Mutating a minibinder against the ribosomal RNA accumulation protein YceD

The binder covers a surface of Piscirickettsiaceae YceD where a helix carrying acidic and leucine side chains lies between a set of strands and a second helical patch. The binder, an 81-residue minibinder, meets this surface mainly through its fourth and fifth helices.

Target sequence: MSKRLPDLIEPSQAARNGQQYRLAIAQSRFPRLMEMLQDDGAREVDVALDFFEEPETGYPAFTLTLKTPLSLQCQRTLEAYDEPVDETYTAVVVNDEAEAKLVPEQYDTWLLEAPKLNPWQMIEDELLLAIPQVPRKPGEPLVWLDGDAAAEAEENPFAALKDLMKKH

Starting binder sequence: GEFVFDPEALRKSIRNASPSTREILEEILAVSSTAEEVIEELLRRADEFTKSQLREIGRIFRANFLNGGTVLDLLVRRRAR

Modelled complex:
Amino acid sequence: MSKRLPDLIEPSQAARNGQQYRLAIAQSRFPRLMEMLQDDGAREVDVALDFFEEPETGYPAFTLTLKTPLSLQCQRTLEAYDEPVDETYTAVVVNDEAEAKLVPEQYDTWLLEAPKLNPWQMIEDELLLAIPQVPRKPGEPLVWLDGDAAAEAEENPFAALKDLMKKH
Amino acid sequence: GEFVFDPEALRKSIRNASPSTREILEEILAVSSTAEEVIEELLRRADEFTKSQLREIGRIFRANFLNGGTVLDLLVRRRAR
Repeated sequence: MSKRLPDLIEPSQAARNGQQYRLAIAQSRFPRLMEMLQDDGAREVDVALDFFEEPETGYPAFTLTLKTPLSLQCQRTLEAYDEPVDETYTAVVVNDEAEAKLVPEQYDTWLLEAPKLNPWQMIEDELLLAIPQVPRKPGEPLVWLDGDAAAEAEENPFAALKDLMKKH
Repeated sequence: GEFVFDPEALRKSIRNASPSTREILEEILAVSSTAEEVIEELLRRADEFTKSQLREIGRIFRANFLNGGTVLDLLVRRRAR
């Protein structure tokens, strides 16, 4: 069991070794997540990441468990509230769809786009995905709103996308 | 228009995605002429994606576009509004 999270993990080796990671990481270490939070990110994310060999296929697999409170803005009251995150995500690492078809149905598949896995990106992506579509303080009644609650961009959304369109 | 970099790599990533993600991305590519139109269509349909599809979309665009790591962030922001 390791209390340090490397920048890159080779999934086959980690699975063969039964590599386990247990650590608490300040939310402020996740810059994309911080853009969504209402506080300073001083609270921690409890991370458990376990690699194993999937018993039927022998393919590398992992289970990621994340526990943390996220300070989000309630859509209804506009006040900050704590959204609890208690997520468990298990996936089998595959190189293409042919391998994915062999994975038992209870698992998600993780398509490996590069030779190694970046656990920092994976954790931050999962935290971002844990943000609900309609952030609401628990126990608040649903209020029927007159008119659409459609989101309006406060800035040109295409300005950020232009960098994606450039060839490099 | 064209994708920012290797179009063959992008097609390979899409072909290797789960069937539901592949189908959606192929629909978007069929109605889009430029990379800007692809991203705009993703954002327009942001509420349609499952968590699993968002994971795959995020990985595909991160791997195949310079600064493609921002695509997931934009989708999460669009959905959270």

All structures and binding effects described here are computed predictions, not experimental findings. Each variant makes one mutation in the binder and is compared with the best design so far, initially the starting sequence.

1. The mutation L66->A shortens a leucine in the loop between helices 4 and 5, where it has no consistent contact with the target. Adding L66->A to the binder should make binding little different. Alanine makes no lasting contact either, which suggests that the interface has little use for this side chain. The mutation is not kept.

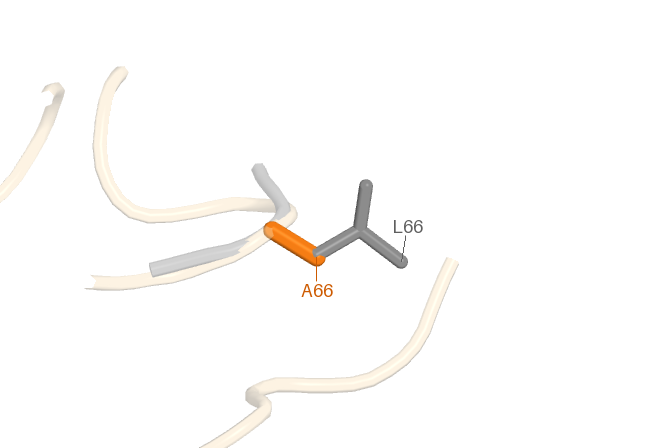
L66->A, with the old binder overlaid on the new pose, has the old side chain in gray and the new in orange; target residues, blue in these close-ups, are too distant to appear. Here and below, any dashes link polar atoms that lie close in one sampled model; the text goes by what most predictions agree on, which may be fewer bonds.

2. L72->G removes a helix 5 side chain that rests against target D125. For this variant, the predicted affinity declines sharply. The binder takes a different pose, in which the G72 backbone hydrogen-bonds to D125. That bond is probably a poor substitute for the fit of leucine, and glycine also tends to destabilize helices. L72 stays.

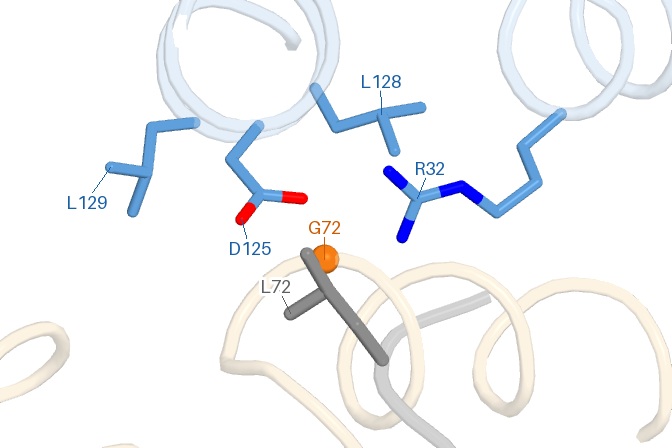
L72->G is shown with target R32, D125, L128 and L129.

3. V4->I enlarges a loop residue near the binder's N terminus that has no regular contact with the target. For this variant, modelled binding persists essentially unchanged. Isoleucine also stays clear of the target, so its extra methylene group seems to have nothing to act on. The design retains V4.

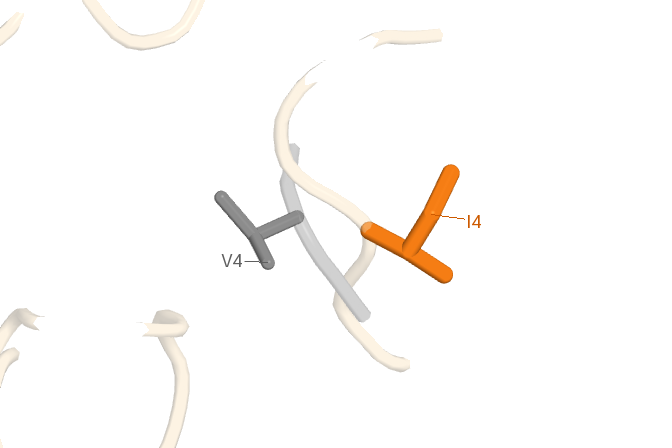
V4->I is shown with the old binder overlaid on the new pose and no target residue in range.

4. K51->G removes a helix 4 lysine that forms a salt bridge with target E87 and lies against target L129. This mutation is expected to make binding much weaker. No reliable bound arrangement emerges. Lysine offers both a charged tip and a hydrocarbon stem, and losing these along with some helix stability could explain the result. The mutation is dropped.

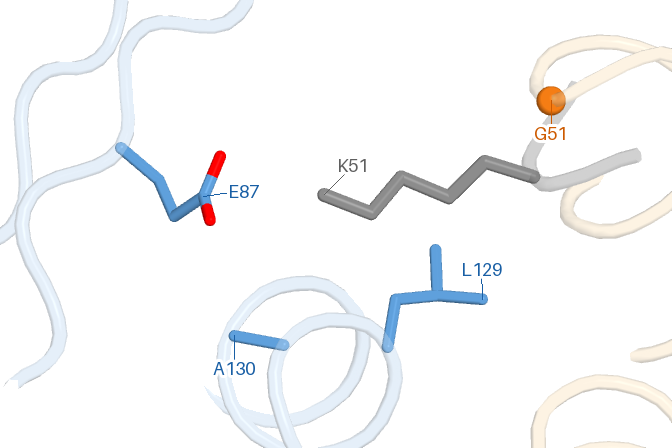
K51->G is shown with target E87, L129 and A130.

5. L66->H puts a polar ring at the loop position where leucine has no sustained contact with the target. For this variant, the computed affinity holds about steady. Histidine finds no regular partner. Since alanine behaves likewise, the position appears tolerant of changes in size and polarity. L66 is left in place.

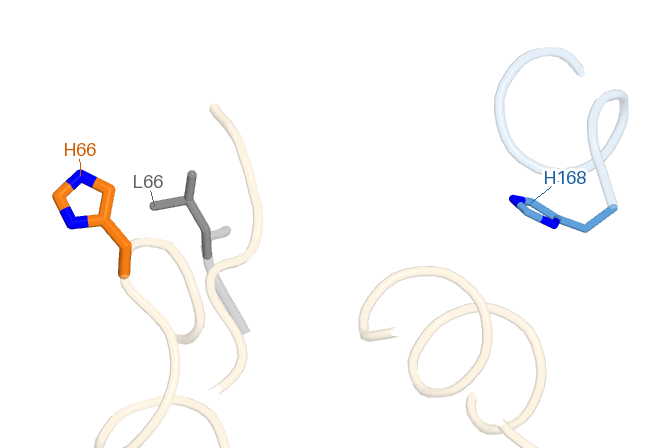
L66->H is shown with target H168.

6. R62->Q neutralizes a helix 4 arginine that lies against target Q121 and forms a salt bridge with D125, while sitting near the target's positively charged R32. Predicted binding for this variant remains much the same. Q62 still touches Q121, but both the salt bridge and the like-charge pairing disappear, and these effects may cancel. Elsewhere, the backbone of binder G69 gains a hydrogen bond to target R32, and binder R77 comes against target E35. Binder D73 loses its salt bridge with R32, and binder R55 its close fit against target E126. The mutation is not adopted.

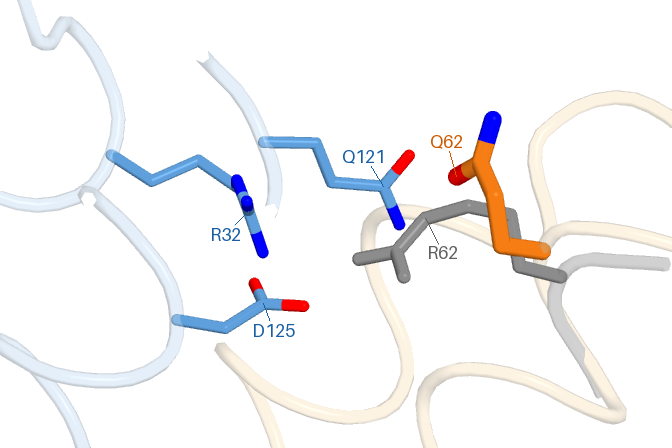
R62->Q is shown with target R32, Q121 and D125.

7. K51->W places a bulky aromatic ring where lysine pairs with target E87 and leans on L129. Adding K51->W should make binding far weaker, according to the prediction. As with glycine, the binder has no dependable placement. Tryptophan supplies ample nonpolar surface but no charge for E87, and it may also be hard to accommodate. The design keeps K51.

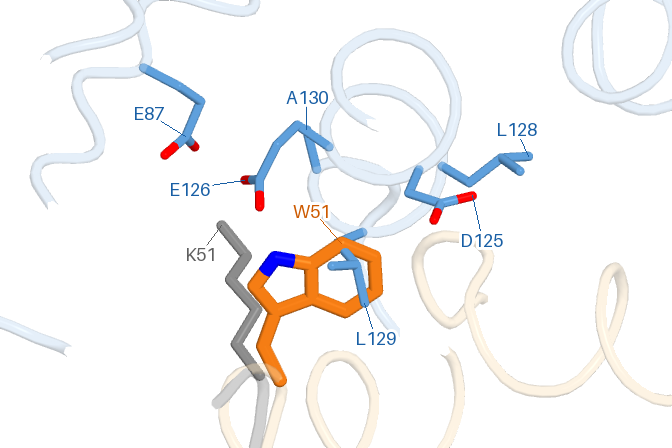
K51->W is overlaid on the earlier design's pose, with target E87, D125, E126, L128, L129 and A130.

8. L72->H replaces the leucine beside target D125 with a flat, polar ring. For this variant, the predicted affinity falls steeply. H72 still touches D125, but binder D73 now sits close to that same negative charge, and the backbone of binder R81 loses its hydrogen bond to target Q75. Histidine may seat helix 5 less well than leucine does, so touching D125 seems insufficient by itself. The mutation is set aside.

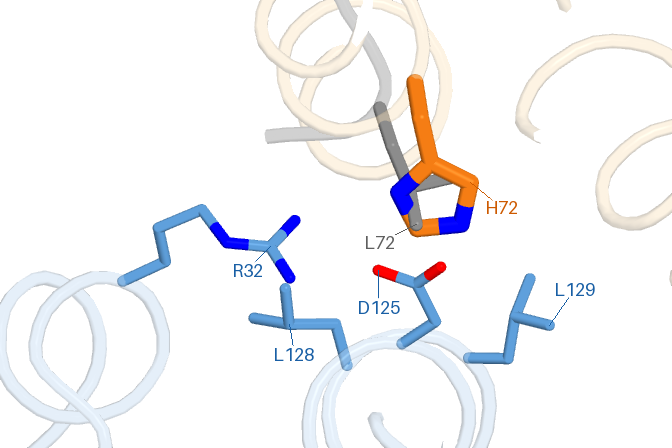
L72->H is shown with target R32, D125, L128 and L129.

9. K51->L substitutes a helix-friendly nonpolar residue for the lysine that contacts target E87 and L129. For this variant, modelled binding deteriorates greatly. Leucine preserves the contact with L129 but cannot form the salt bridge, and the bond from binder R81 to target Q75 is also lost. Glycine, tryptophan and leucine differ widely in size yet all lack charge, which points to the pairing with E87 as the lysine's main contribution. K51 stays.

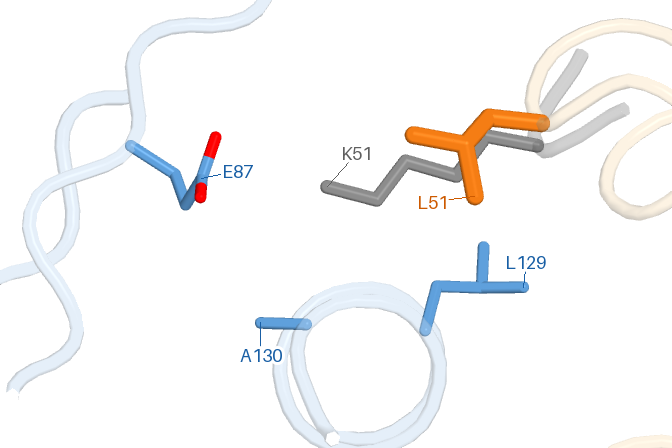
K51->L is shown with target E87, L129 and A130.

10. L54->Q introduces an amide into helix 4, where leucine nestles against target L129. This mutation is predicted to make binding much weaker. The variant has no well-defined position on the target. A likely reason is that glutamine's polar end prefers water or a hydrogen-bonding partner, and the side chain of L129 offers neither. The mutation is not carried forward.

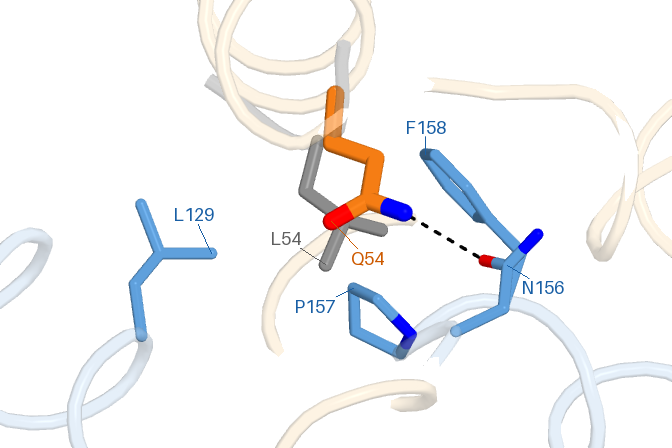
L54->Q is shown with target L129, N156, P157 and F158.

11. L54->Y exchanges the same leucine, the neighbor of target L129, for a larger aromatic residue. For this variant, the computed affinity declines severely. Tyrosine still touches L129, so the contacts alone do not explain the drop. Taken with glutamine, it suggests a need for a compact, fully nonpolar side chain. L54 is retained.

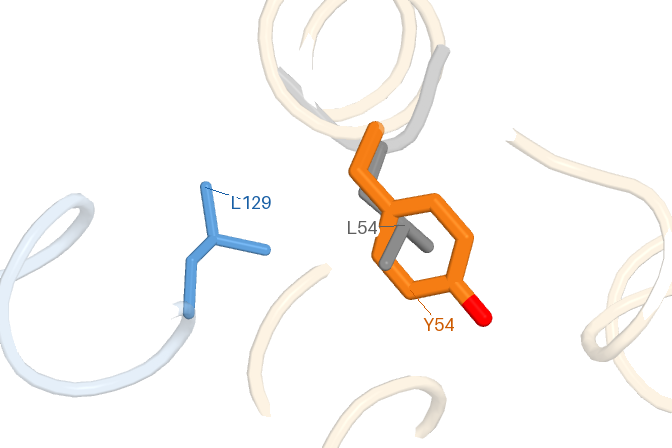
L54->Y is shown with target L129.

12. G68->T adds a branched side chain at the start of helix 5, where glycine has no persistent contact with the target. Binding for this variant is expected to deteriorate badly. T68 only grazes target R32, while binder D47 loses its hydrogen bond to target Q133. These small changes hardly account for the result; perhaps the entry into the helix needs a backbone shape that glycine adopts more easily than threonine. G68 stays.

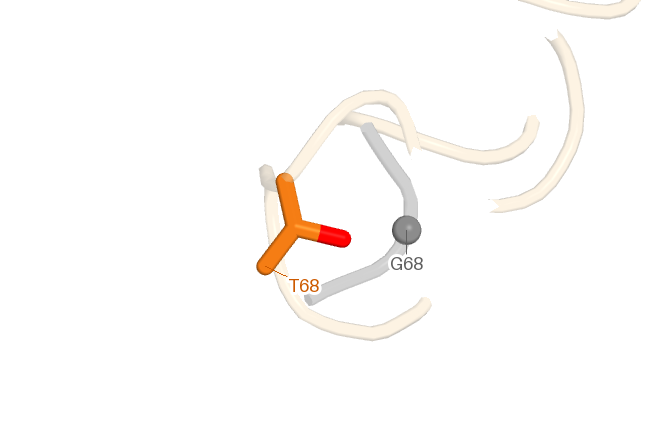
G68->T is shown with the old binder overlaid on the new pose and no target residue near enough to draw.

13. S52->K lengthens a helix 4 serine that has no stable contact with the target and gives it a positive charge. Adding S52->K should make predicted binding tighter. K52 forms a salt bridge with target D108, which binder R55 also engages. The longer side chain plausibly helps by reaching an acidic group that serine cannot. The gain comes despite the loss of hydrogen bonds from binder S13 to target E113 and from binder R81 to target Q75. This variant becomes the best design so far.

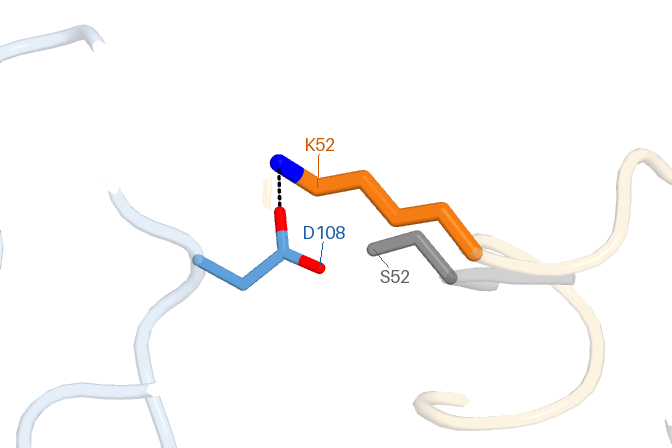
S52->K is shown with target D108.

14. L72->D, made in the design carrying K52, replaces a leucine that now lies against both D125 and L129 of the target. For this variant, the predicted affinity drops a long way. No convincing bound arrangement is found. Aspartate would put a negative charge next to D125 and a polar group next to L129. Together with glycine and histidine, it suggests that the site depends on leucine's nonpolar bulk. The mutation is discarded.

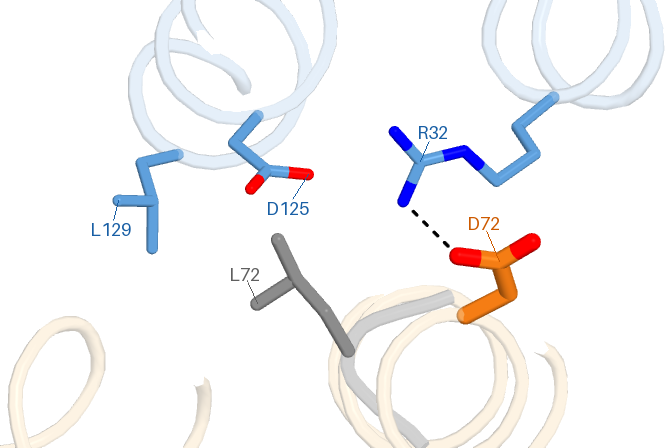
L72->D is shown with target R32, D125 and L129.

15. D73->A trims a helix 5 aspartate that lies against target R32 and forms a salt bridge with it. For this variant, modelled binding to the target improves. A73 still touches R32, which now hydrogen-bonds to the backbone of binder G69. Binder R77 gains a hydrogen bond to the backbone of target E35, and the bond from binder S13 to target E113 returns. Alanine favors helices and removes a negative charge from the vicinity of target D125, which may outweigh the lost salt bridge. This variant, with K52 and A73, becomes the best design so far.

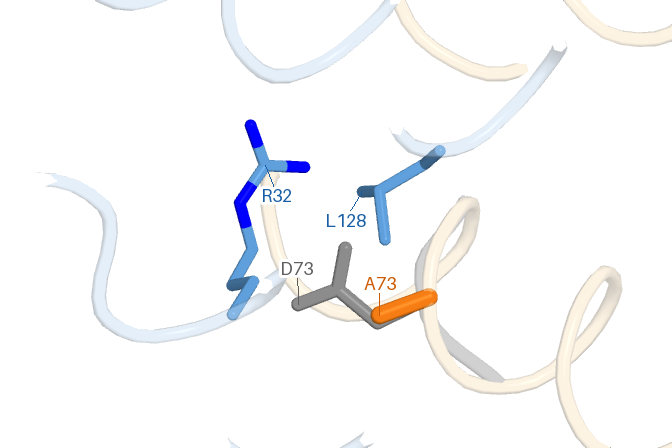
D73->A is shown with the old binder overlaid on the new pose, beside target R32 and L128.

16. R55->H shortens a helix 4 arginine that lies against target Y89, E126 and L129 and forms salt bridges with D108 and E126. Adding R55->H is expected to make binding far weaker. Histidine still touches Y89, E126 and L129 and hydrogen-bonds to E126, but the salt bridges are gone. Binder K51 picks up a salt bridge with E126 and binder L43 meets target P157, apparently without making up the loss. The site probably needs arginine's reach and full positive charge. R55 is kept.

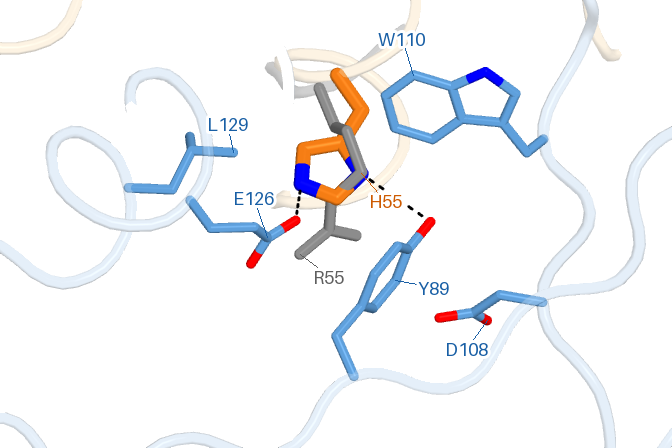
R55->H is shown with target Y89, D108, W110, E126 and L129.

The best design overall carries S52->K and D73->A. It is predicted to bind far better than the starting design, and its interface is modelled with confidence. The salt bridge from K52 to target D108 is not evident in this final model, so that explanation for the lysine's benefit remains tentative.

Final binder sequence: GEFVFDPEALRKSIRNASPSTREILEEILAVSSTAEEVIEELLRRADEFTKKQLREIGRIFRANFLNGGTVLALLVRRRAR

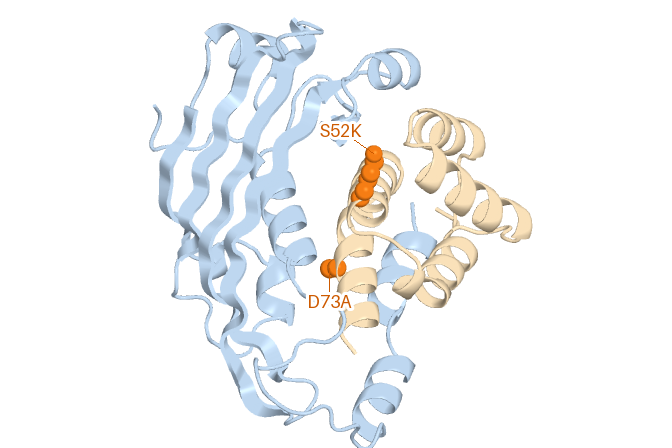
The final complex has the target in pale blue, the binder in pale orange and the side chains that differ from the start as orange spheres.

For this target, the predictions favor a binder that covers L129 with nonpolar groups and meets the surrounding acidic residues with long, positively charged side chains. Binder K51 pairs with target E87 and binder R55 with target D108 and E126, while lysine is preferred to serine at binder position 52. Leucine is favored at binder positions 54 and 72, against target L129. On helix 5, the predictions also favor glycine at 68 and alanine over aspartate at 73, beside target R32. Binder positions 4, 62 and 66 tolerate the substitutions tried. The changes to avoid are removing the charge at 51 or 55, putting polar or aromatic residues at 54 or 72, stripping the side chain from 72, and adding a branched side chain such as threonine at 68.